Engineer: The target is a multi-ubiquitin domain-containing protein from Bacillales, possibly just one domain of it. Its site spans a helix, neighbouring strands and loops, and the binder is a nanobody.

Target sequence: MQEEKKEHQVQIYLNSRPRIVDKEKLSFRDVIVLYYGSYDENPNVAYTVSHKRNEHTPSVSMVDGDEVQVKEGMMFSVSKTDKS

Starting binder: QVQLVESGGGLVQAGGSLRLSCAASGNISKFFNAGWYRQTPGSQRELVATILNGKVVKAGNTNYVDSVKGRFTISGDNAKNTVYLQMSSLKPEDTAVYYCNLEILPGGGGPPEDYWGQGTQVTVSS

Modelled complex:
Amino acid sequence: MQEEKKEHQVQIYLNSRPRIVDKEKLSFRDVIVLYYGSYDENPNVAYTVSHKRNEHTPSVSMVDGDEVQVKEGMMFSVSKTDKS
Amino acid sequence: QVQLVESGGGLVQAGGSLRLSCAASGNISKFFNAGWYRQTPGSQRELVATILNGKVVKAGNTNYVDSVKGRFTISGDNAKNTVYLQMSSLKPEDTAVYYCNLEILPGGGGPPEDYWGQGTQVTVSS
């Protein structure tokens, strides 16, 4: 019996870059790690993460601890700011 | 100031194998992502495979489009500043120009720098 693919391979956009993801959900930290390669625990670093289903829908902000269901073509924005 | 040169394309019969190489000049030890894309005439360039999380030579965060899973492998060789795409069980629908891409992420959170090669043709005959 061939099992149906259980991995949700979808293409998303992260800061306008196409990315293939295998996860059903992405957390706030998952998005940051996907873009920056790691999560900086330094309290002087602040991350901004948002997502939208497509270019015509409103952005939804995420905070640490949030997760979002991944859908084909979702657009994520991520940035970080250092305290100066 | 990173320049990329793809090589290793060519004509191959269906079922055959090719290894594409993407040699980078300049300093690629920075935190970055690598990918392979392909394009046929009249179509948009499509993503094929990626290595994420800032190290070309690690295979830990590799992802593939479903049409190539199990047949293609992306990898890197830090000593040679080179990213590879090993292609096996090639099909006529794999015929395309293949491009490599490197993304360099600045430490301060600015936009990434993209570097693209000129492309290498892969032609798979039936």

How do they meet?

Analyst: All structures and outcomes here are computed predictions, untested by experiment. The binder's framework lies against target P18, R19 and I20. In its CDR3 loop, E103 and D114 form salt bridges with target R19 and R17 respectively, while L105 and P112 rest against target Y35.

Engineer: Would the binder variant with G109L and P112W be a stronger or weaker candidate?

Analyst: Weaker, by prediction. In CDR3, G109 grazes target Y36 and K80, while P112 touches Y35 and hydrogen-bonds to R17 through its backbone. The variant has no reliable pose, perhaps because the loop cannot accommodate the added bulk. The starting design remains the parent, on which the next variant is built.

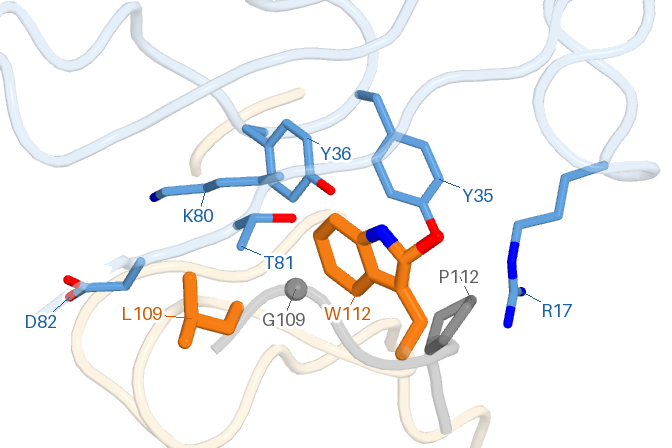
Binder P112W and G109L near target R17, Y35, Y36 and K80, with old side chains gray, new ones orange and target residues blue. Each close-up shows one of several predicted models, with close polar atoms joined by dashes; some don't hold up in repeat predictions, and the text doesn't count them.

Engineer: How would you describe the impact of N33V with D114E?

Analyst: Positive, the predictions suggest. In CDR1, valine packs against target R19, which asparagine only brushed. In CDR3, E114 loses the salt bridge to target R17. Binder P111 gains contact with target Y35, and binder L47 loses R19. Valine may suit arginine's hydrocarbon stem, but neither replacement can be credited alone. Both carry forward.

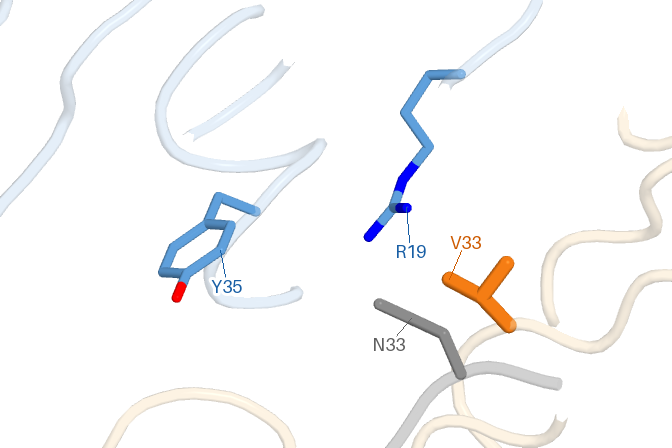
Binder N33V beside target R19 and Y35.

Engineer: After I104Q, does the binder attach better?

Analyst: No, it is predicted to attach far less well. This CDR3 isoleucine has no steady target contact, yet glutamine leaves no dependable pose. Contacts don't explain that; the hydrophobic side chain may support the loop's own shape.

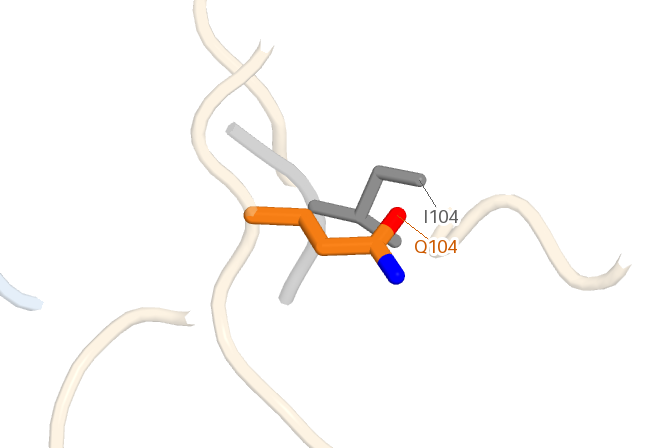
Binder I104Q laid onto the parent's pose, with no target residue close enough to draw.

Engineer: What would you expect F32W with P112H to do to binding?

Analyst: Probably weaken it, as modelled. F32 in CDR1 lies against target Y35, Y36 and G37, whereas the larger tryptophan finds no lasting contact. H112 still engages target R17 and Y35. The pose shifts, bringing CDR2 against target D22, D30 and V33 but losing hydrogen bonds to I20 and K80. Either larger ring could be responsible.

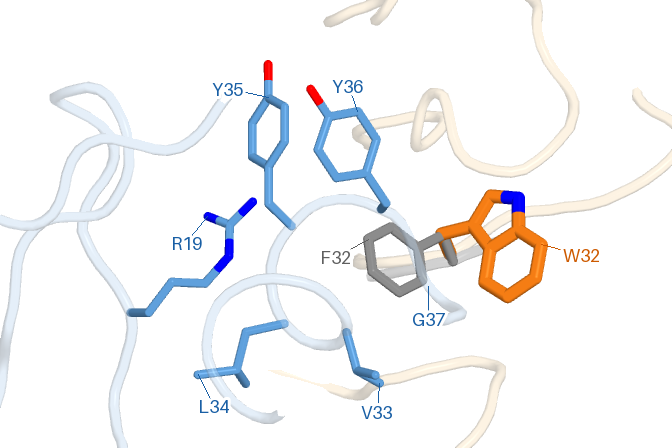
Binder F32W near target Y35, Y36 and G37.

Engineer: Would V56I make a stronger or weaker candidate?

Analyst: Neither; it is predicted to be about equivalent. V56 in CDR2 rests on target G37, which isoleucine only skims. The extra carbon seems to add nothing, and the parent keeps valine.

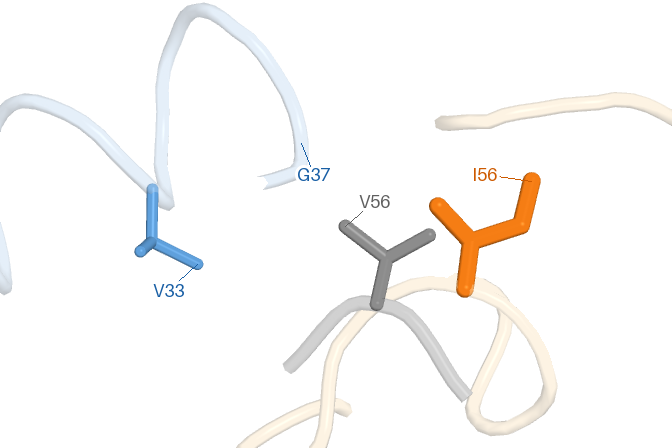
Binder V56I beside target V33 and G37.

Engineer: What is the impact of K58G?

Analyst: Most likely positive for computed binding. The CDR2 lysine has no steady partner, while glycine lightly touches target V21, D22 and K23. Binder P111 gains target Y36, though framework N63 loses its hydrogen bond to target I20. Removing a long, positive side chain near target K23 may ease the backbone's approach. This becomes the parent.

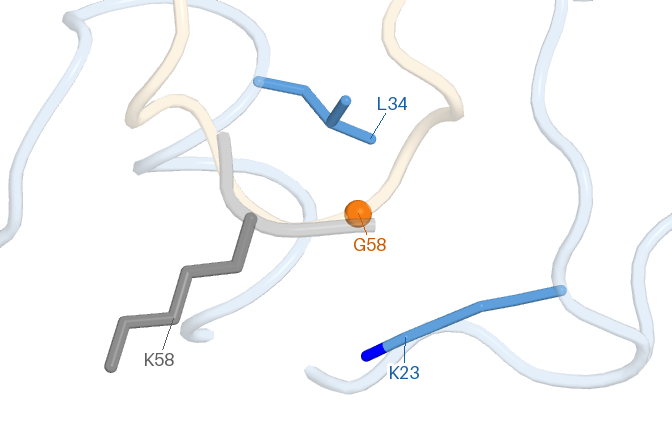
Binder K58G near target K23 and L34, with the old binder laid onto the new pose.

Engineer: Does the binder attach better with V33E?

Analyst: No, far less well in the prediction. Binder V33 only grazes target R19 in this parent. Glutamate could in principle pair with that arginine, but no credible pose emerges. Partly burying a charge may cost more than the pairing returns.

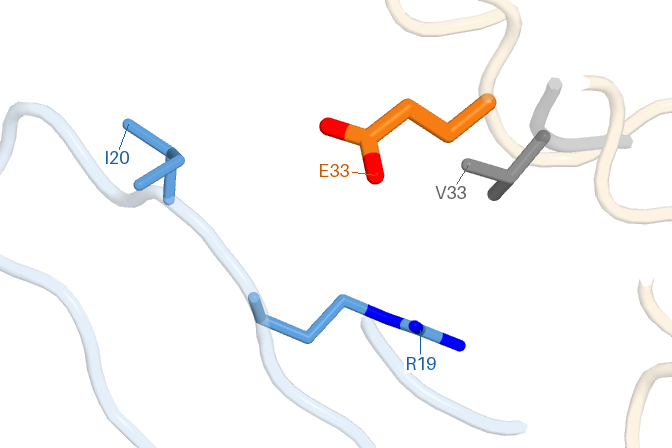
Binder V33E beside target R19 and I20.

Engineer: What should L52R with V57P do to binding, if anything?

Analyst: The expectation is that they strengthen it. In CDR2, V57 brushes target L34, whereas proline settles against D30 and V33 on the target helix and may stiffen its own loop. Binder V56 gains target V33, and D66 hydrogen-bonds to target Q9 as N63 lets go. L52 has no steady contact, and R52 sits near target R19, a normally repulsive arrangement. Proline's packing is suggestive, but the contributions cannot be separated. Both enter the parent.

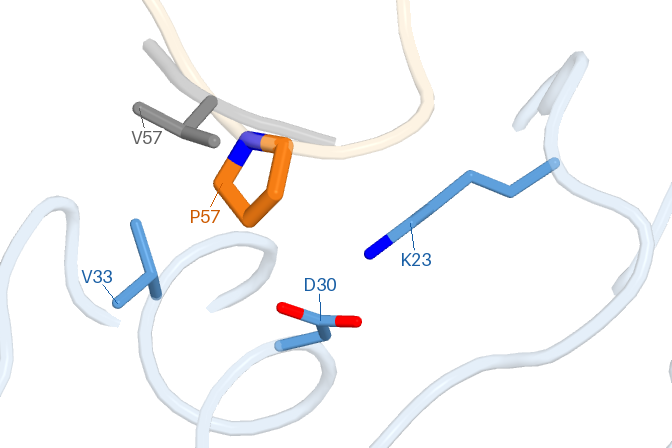
Binder V57P near target K23, D30 and V33.

Engineer: Is G58L with E103Q a stronger or weaker candidate?

Analyst: Far weaker, by prediction. The parent's G58 now makes a backbone-to-backbone hydrogen bond with target D22, and E103 forms salt bridges with target R17 and R19. The variant cannot be placed reliably. Glutamine removes the charge and leucine may crowd the backbone, so either could contribute.

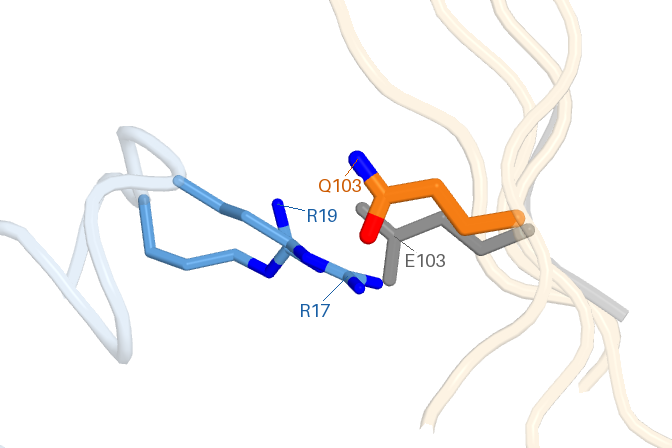
Binder E103Q laid onto the parent's pose, beside target R17 and R19.

Engineer: How would you describe the effect of P57S?

Analyst: Negative, the predictions suggest. Serine trades proline's packing against target D30 and V33 for hydrogen bonds to K23 and D30, and binder R52 gains one to the backbone of target L34. Such bonds compete with water and apparently don't make up for proline's fit or rigidity.

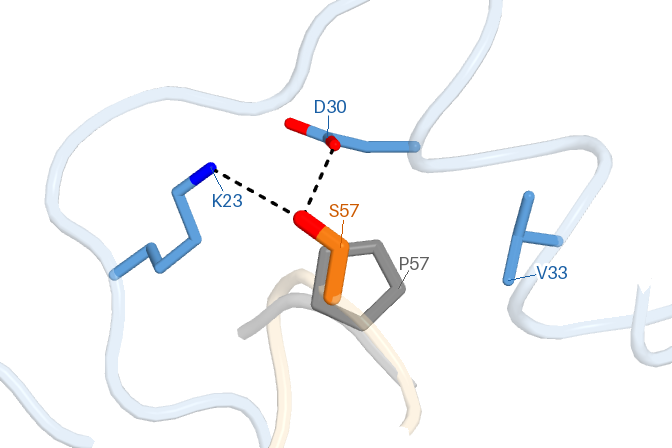
Binder P57S near target K23, D30 and V33.

Engineer: After F32H and E113D, is attachment better?

Analyst: No, it is modelled as poorer. Phenylalanine covers target Y35, Y36 and G37; histidine keeps Y35 and hydrogen-bonds to the backbone of L34 and Y35. Binder V33 gains target R19, but CDR2 loses packing against target L34 and D30. Position 113 in CDR3 has no steady contact either way. Reduced nonpolar coverage is a plausible cause, though E113D could act indirectly.

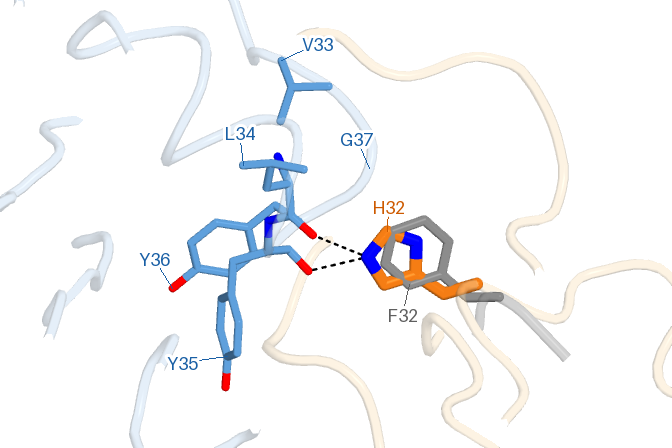
Binder F32H beside target L34, Y35, Y36 and G37.

Engineer: What would you expect from G58A with P112L?

Analyst: Much weaker predicted binding. Alanine keeps the backbone bond to target D22 and adds contact with K23, D30 and L34, but binder V56 and P57 lose helix contacts. Leucine leans on target R17, giving up proline's backbone bond to it and the contact with Y35. Even a methyl may displace CDR2, while losing proline may loosen CDR3.

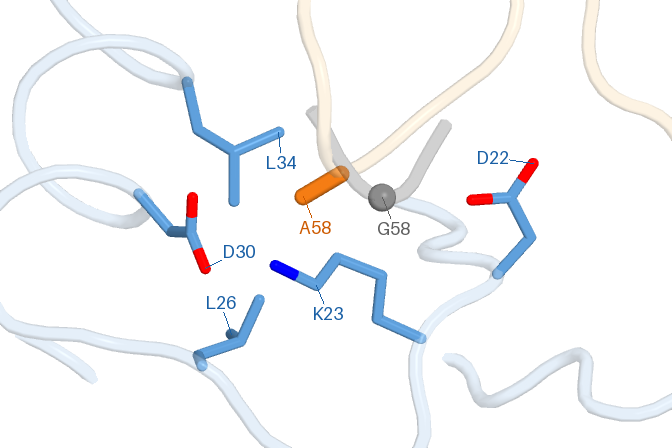
Binder G58A near target D22, K23, D30 and L34.

Engineer: Would E103P with L105I be stronger or weaker?

Analyst: Much weaker, as computed, with no trustworthy pose. In the parent, E103 pairs with both target arginines and L105 rests against target Y36. Proline removes the charge and restricts the backbone, while isoleucine branches closer to it. Either might distort CDR3.

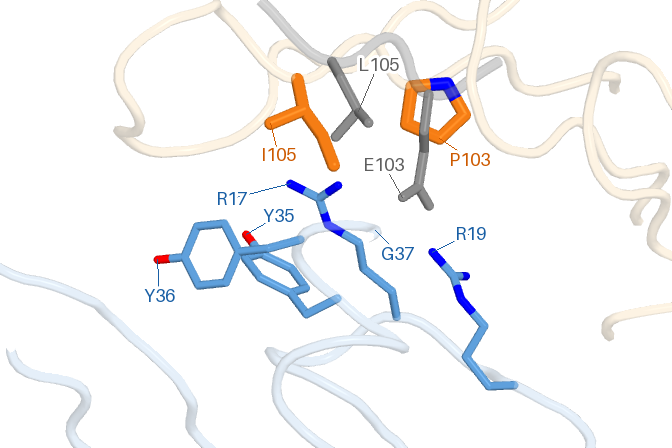
Binder E103P and L105I laid onto the parent's pose, near target R17, R19, Y35 and Y36.

Engineer: What impact do R52E and G110P have?

Analyst: A strongly negative one on predicted binding. R52 sits near target R19, so reversing its charge looks attractive, and G110 in CDR3 only skims target Y36. Yet no convincing pose results. Proline may prevent a turn that glycine allows, so the charge reversal cannot be judged alone.

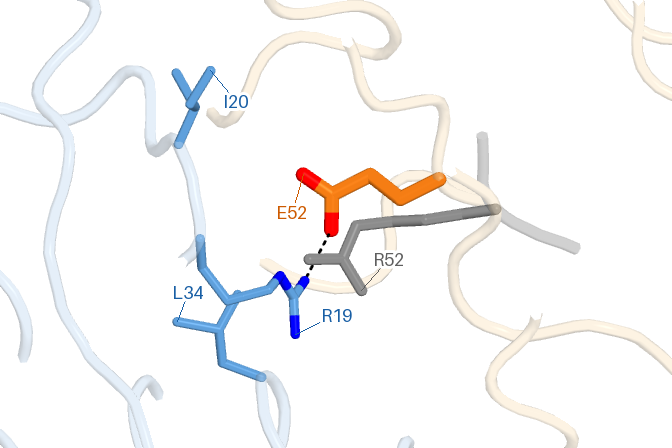
Binder R52E near target R19, I20 and L34.

Engineer: Does the binder attach better after F32L and P57F?

Analyst: No, it is expected to attach far less well. Leucine merely brushes target L34, Y35 and G37, in place of the aromatic ring's packing. F57 loses proline's hold on target D30 and V33 and just grazes L34. Binder D66 also loses its bond to target Q9. Shape seems to matter beyond hydrophobicity.

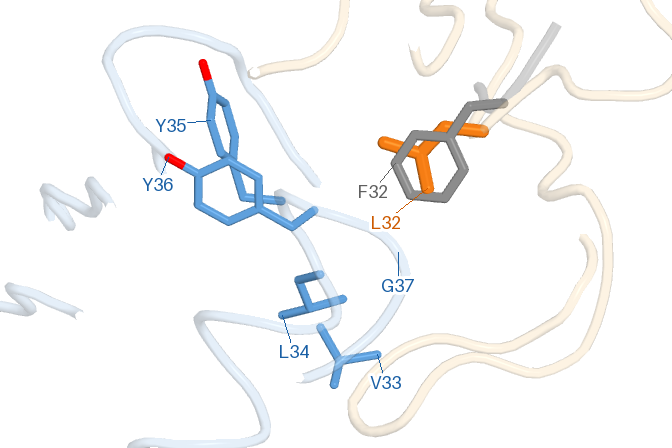
Binder F32L beside target L34, Y35, Y36 and G37.

Engineer: What would G110K with P112G do to binding?

Analyst: Probably weaken it greatly, as modelled. Lysine loses glycine's light touch on target Y36. G112 keeps the backbone bond to target R17 but has no ring to lay against Y35. Binder P106 picks up both tyrosines, while F32, V56 and P57 each lose a helix contact, suggesting that a rearranged CDR3 disturbs the other loops.

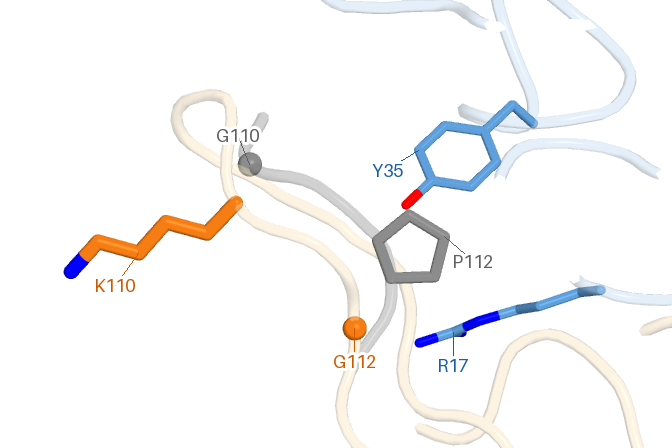
Binder P112G and G110K near target R17 and Y35.

Engineer: Is G109E with P111I a stronger or weaker candidate?

Analyst: Far weaker, the predictions indicate. G109's backbone hydrogen-bonds to target K80, but glutamate makes no steady contact despite its complementary charge. Isoleucine scarcely reaches target Y35, where P111 packs, and binder P57 loses target D30. The loop tip may depend on glycine and proline for its shape.

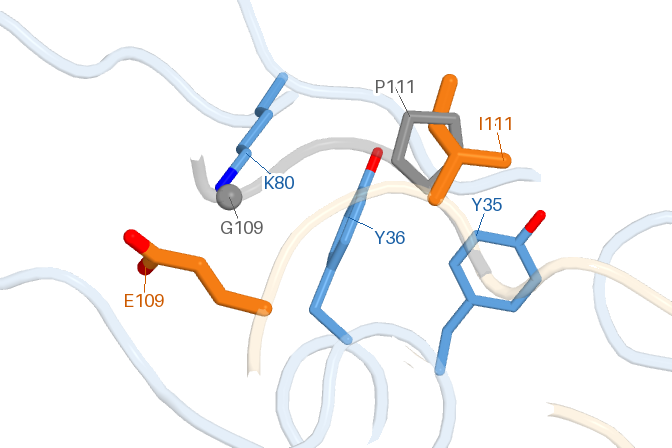
Binder P111I and G109E near target Y35, Y36 and K80.

Engineer: How would you describe the impact of G58D with P112E?

Analyst: Strongly negative, by prediction, and the pose becomes uncertain. The parent bonds through these backbones to target D22 and R17 respectively. Aspartate may be repelled by target D22 or D30, and glutamate removes the ring that meets Y35.

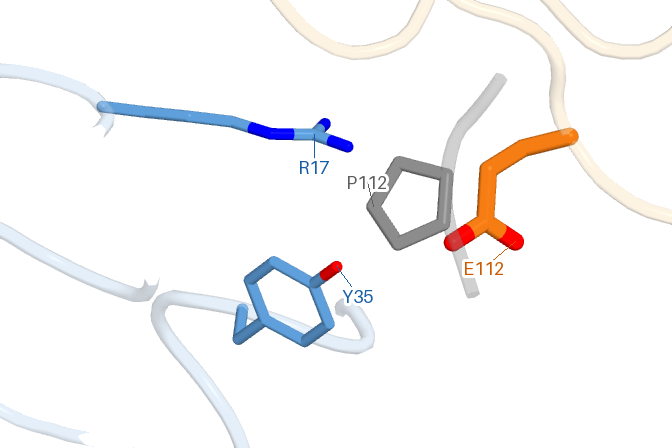
Binder P112E laid onto the parent's pose, beside target R17 and Y35.

Engineer: With A59H and G110W, does it attach better?

Analyst: No, computed attachment is much poorer. A59 in CDR2 lightly touches target I20, D22 and L34, as G110 does Y36. With the larger residues there is no reliable pose, possibly for lack of room.

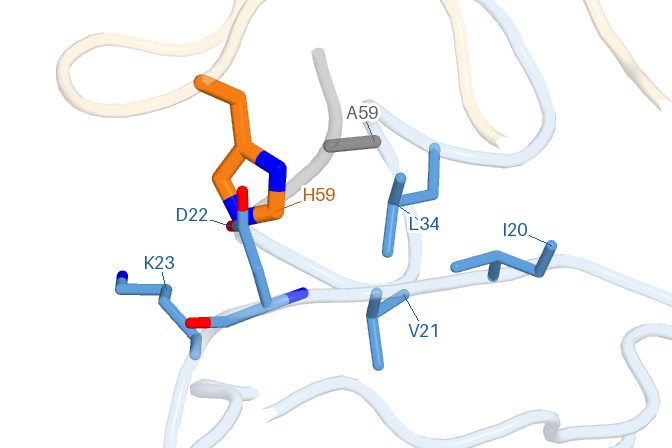
Binder A59H laid onto the parent's pose, near target I20, D22 and L34.

Engineer: Which design comes out best overall?

Analyst: The one carrying N33V, L52R, V57P, K58G and D114E. It is predicted to bind far better than the start, with a confidently modelled interface.

Its sequence: QVQLVESGGGLVQAGGSLRLSCAASGNISKFFVAGWYRQTPGSQRELVATIRNGKVPGAGNTNYVDSVKGRFTISGDNAKNTVYLQMSSLKPEDTAVYYCNLEILPGGGGPPEEYWGQGTQVTVSS

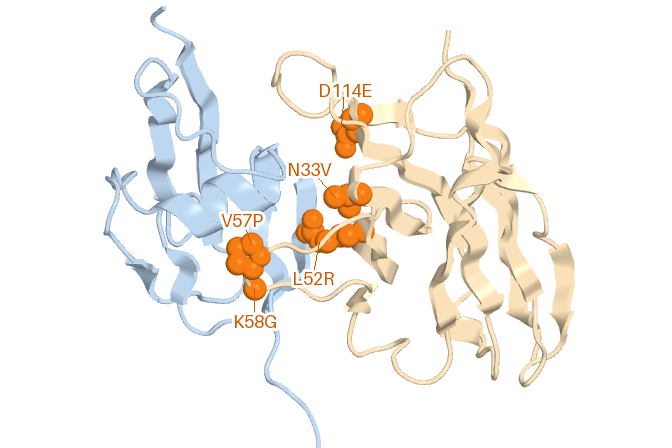
The whole final complex, target pale blue and binder pale orange, with side chains that differ from the start as orange spheres.

Engineer: What does this target want from a binder?

Analyst: The predictions favor close packing around its helix: binder F32 against target Y35, Y36 and G37, binder V56 and P57 across target D30, V33 and L34, and binder L105, P111 and P112 against the tyrosines. Along the strand, they favor acidic E103 facing target R17 and R19, with framework Y37, L47 and N63 covering target P18 and I20. Binder G58, G109 and P112 supply backbone hydrogen bonds to target D22, K80 and R17 respectively, and the framework adds others to target Q9.

Single replacements in the binder argue against glutamate at 33, serine at 57 and glutamine at 104. Paired ones suggest, less directly, keeping phenylalanine at 32, the charge at 103 and the prolines at 111 and 112, and avoiding bulk at 58, 59, 109 and 110. Overall, the predictions favor preserving loop shape and snug packing over adding a charge or hydrogen bond just because a partner lies nearby.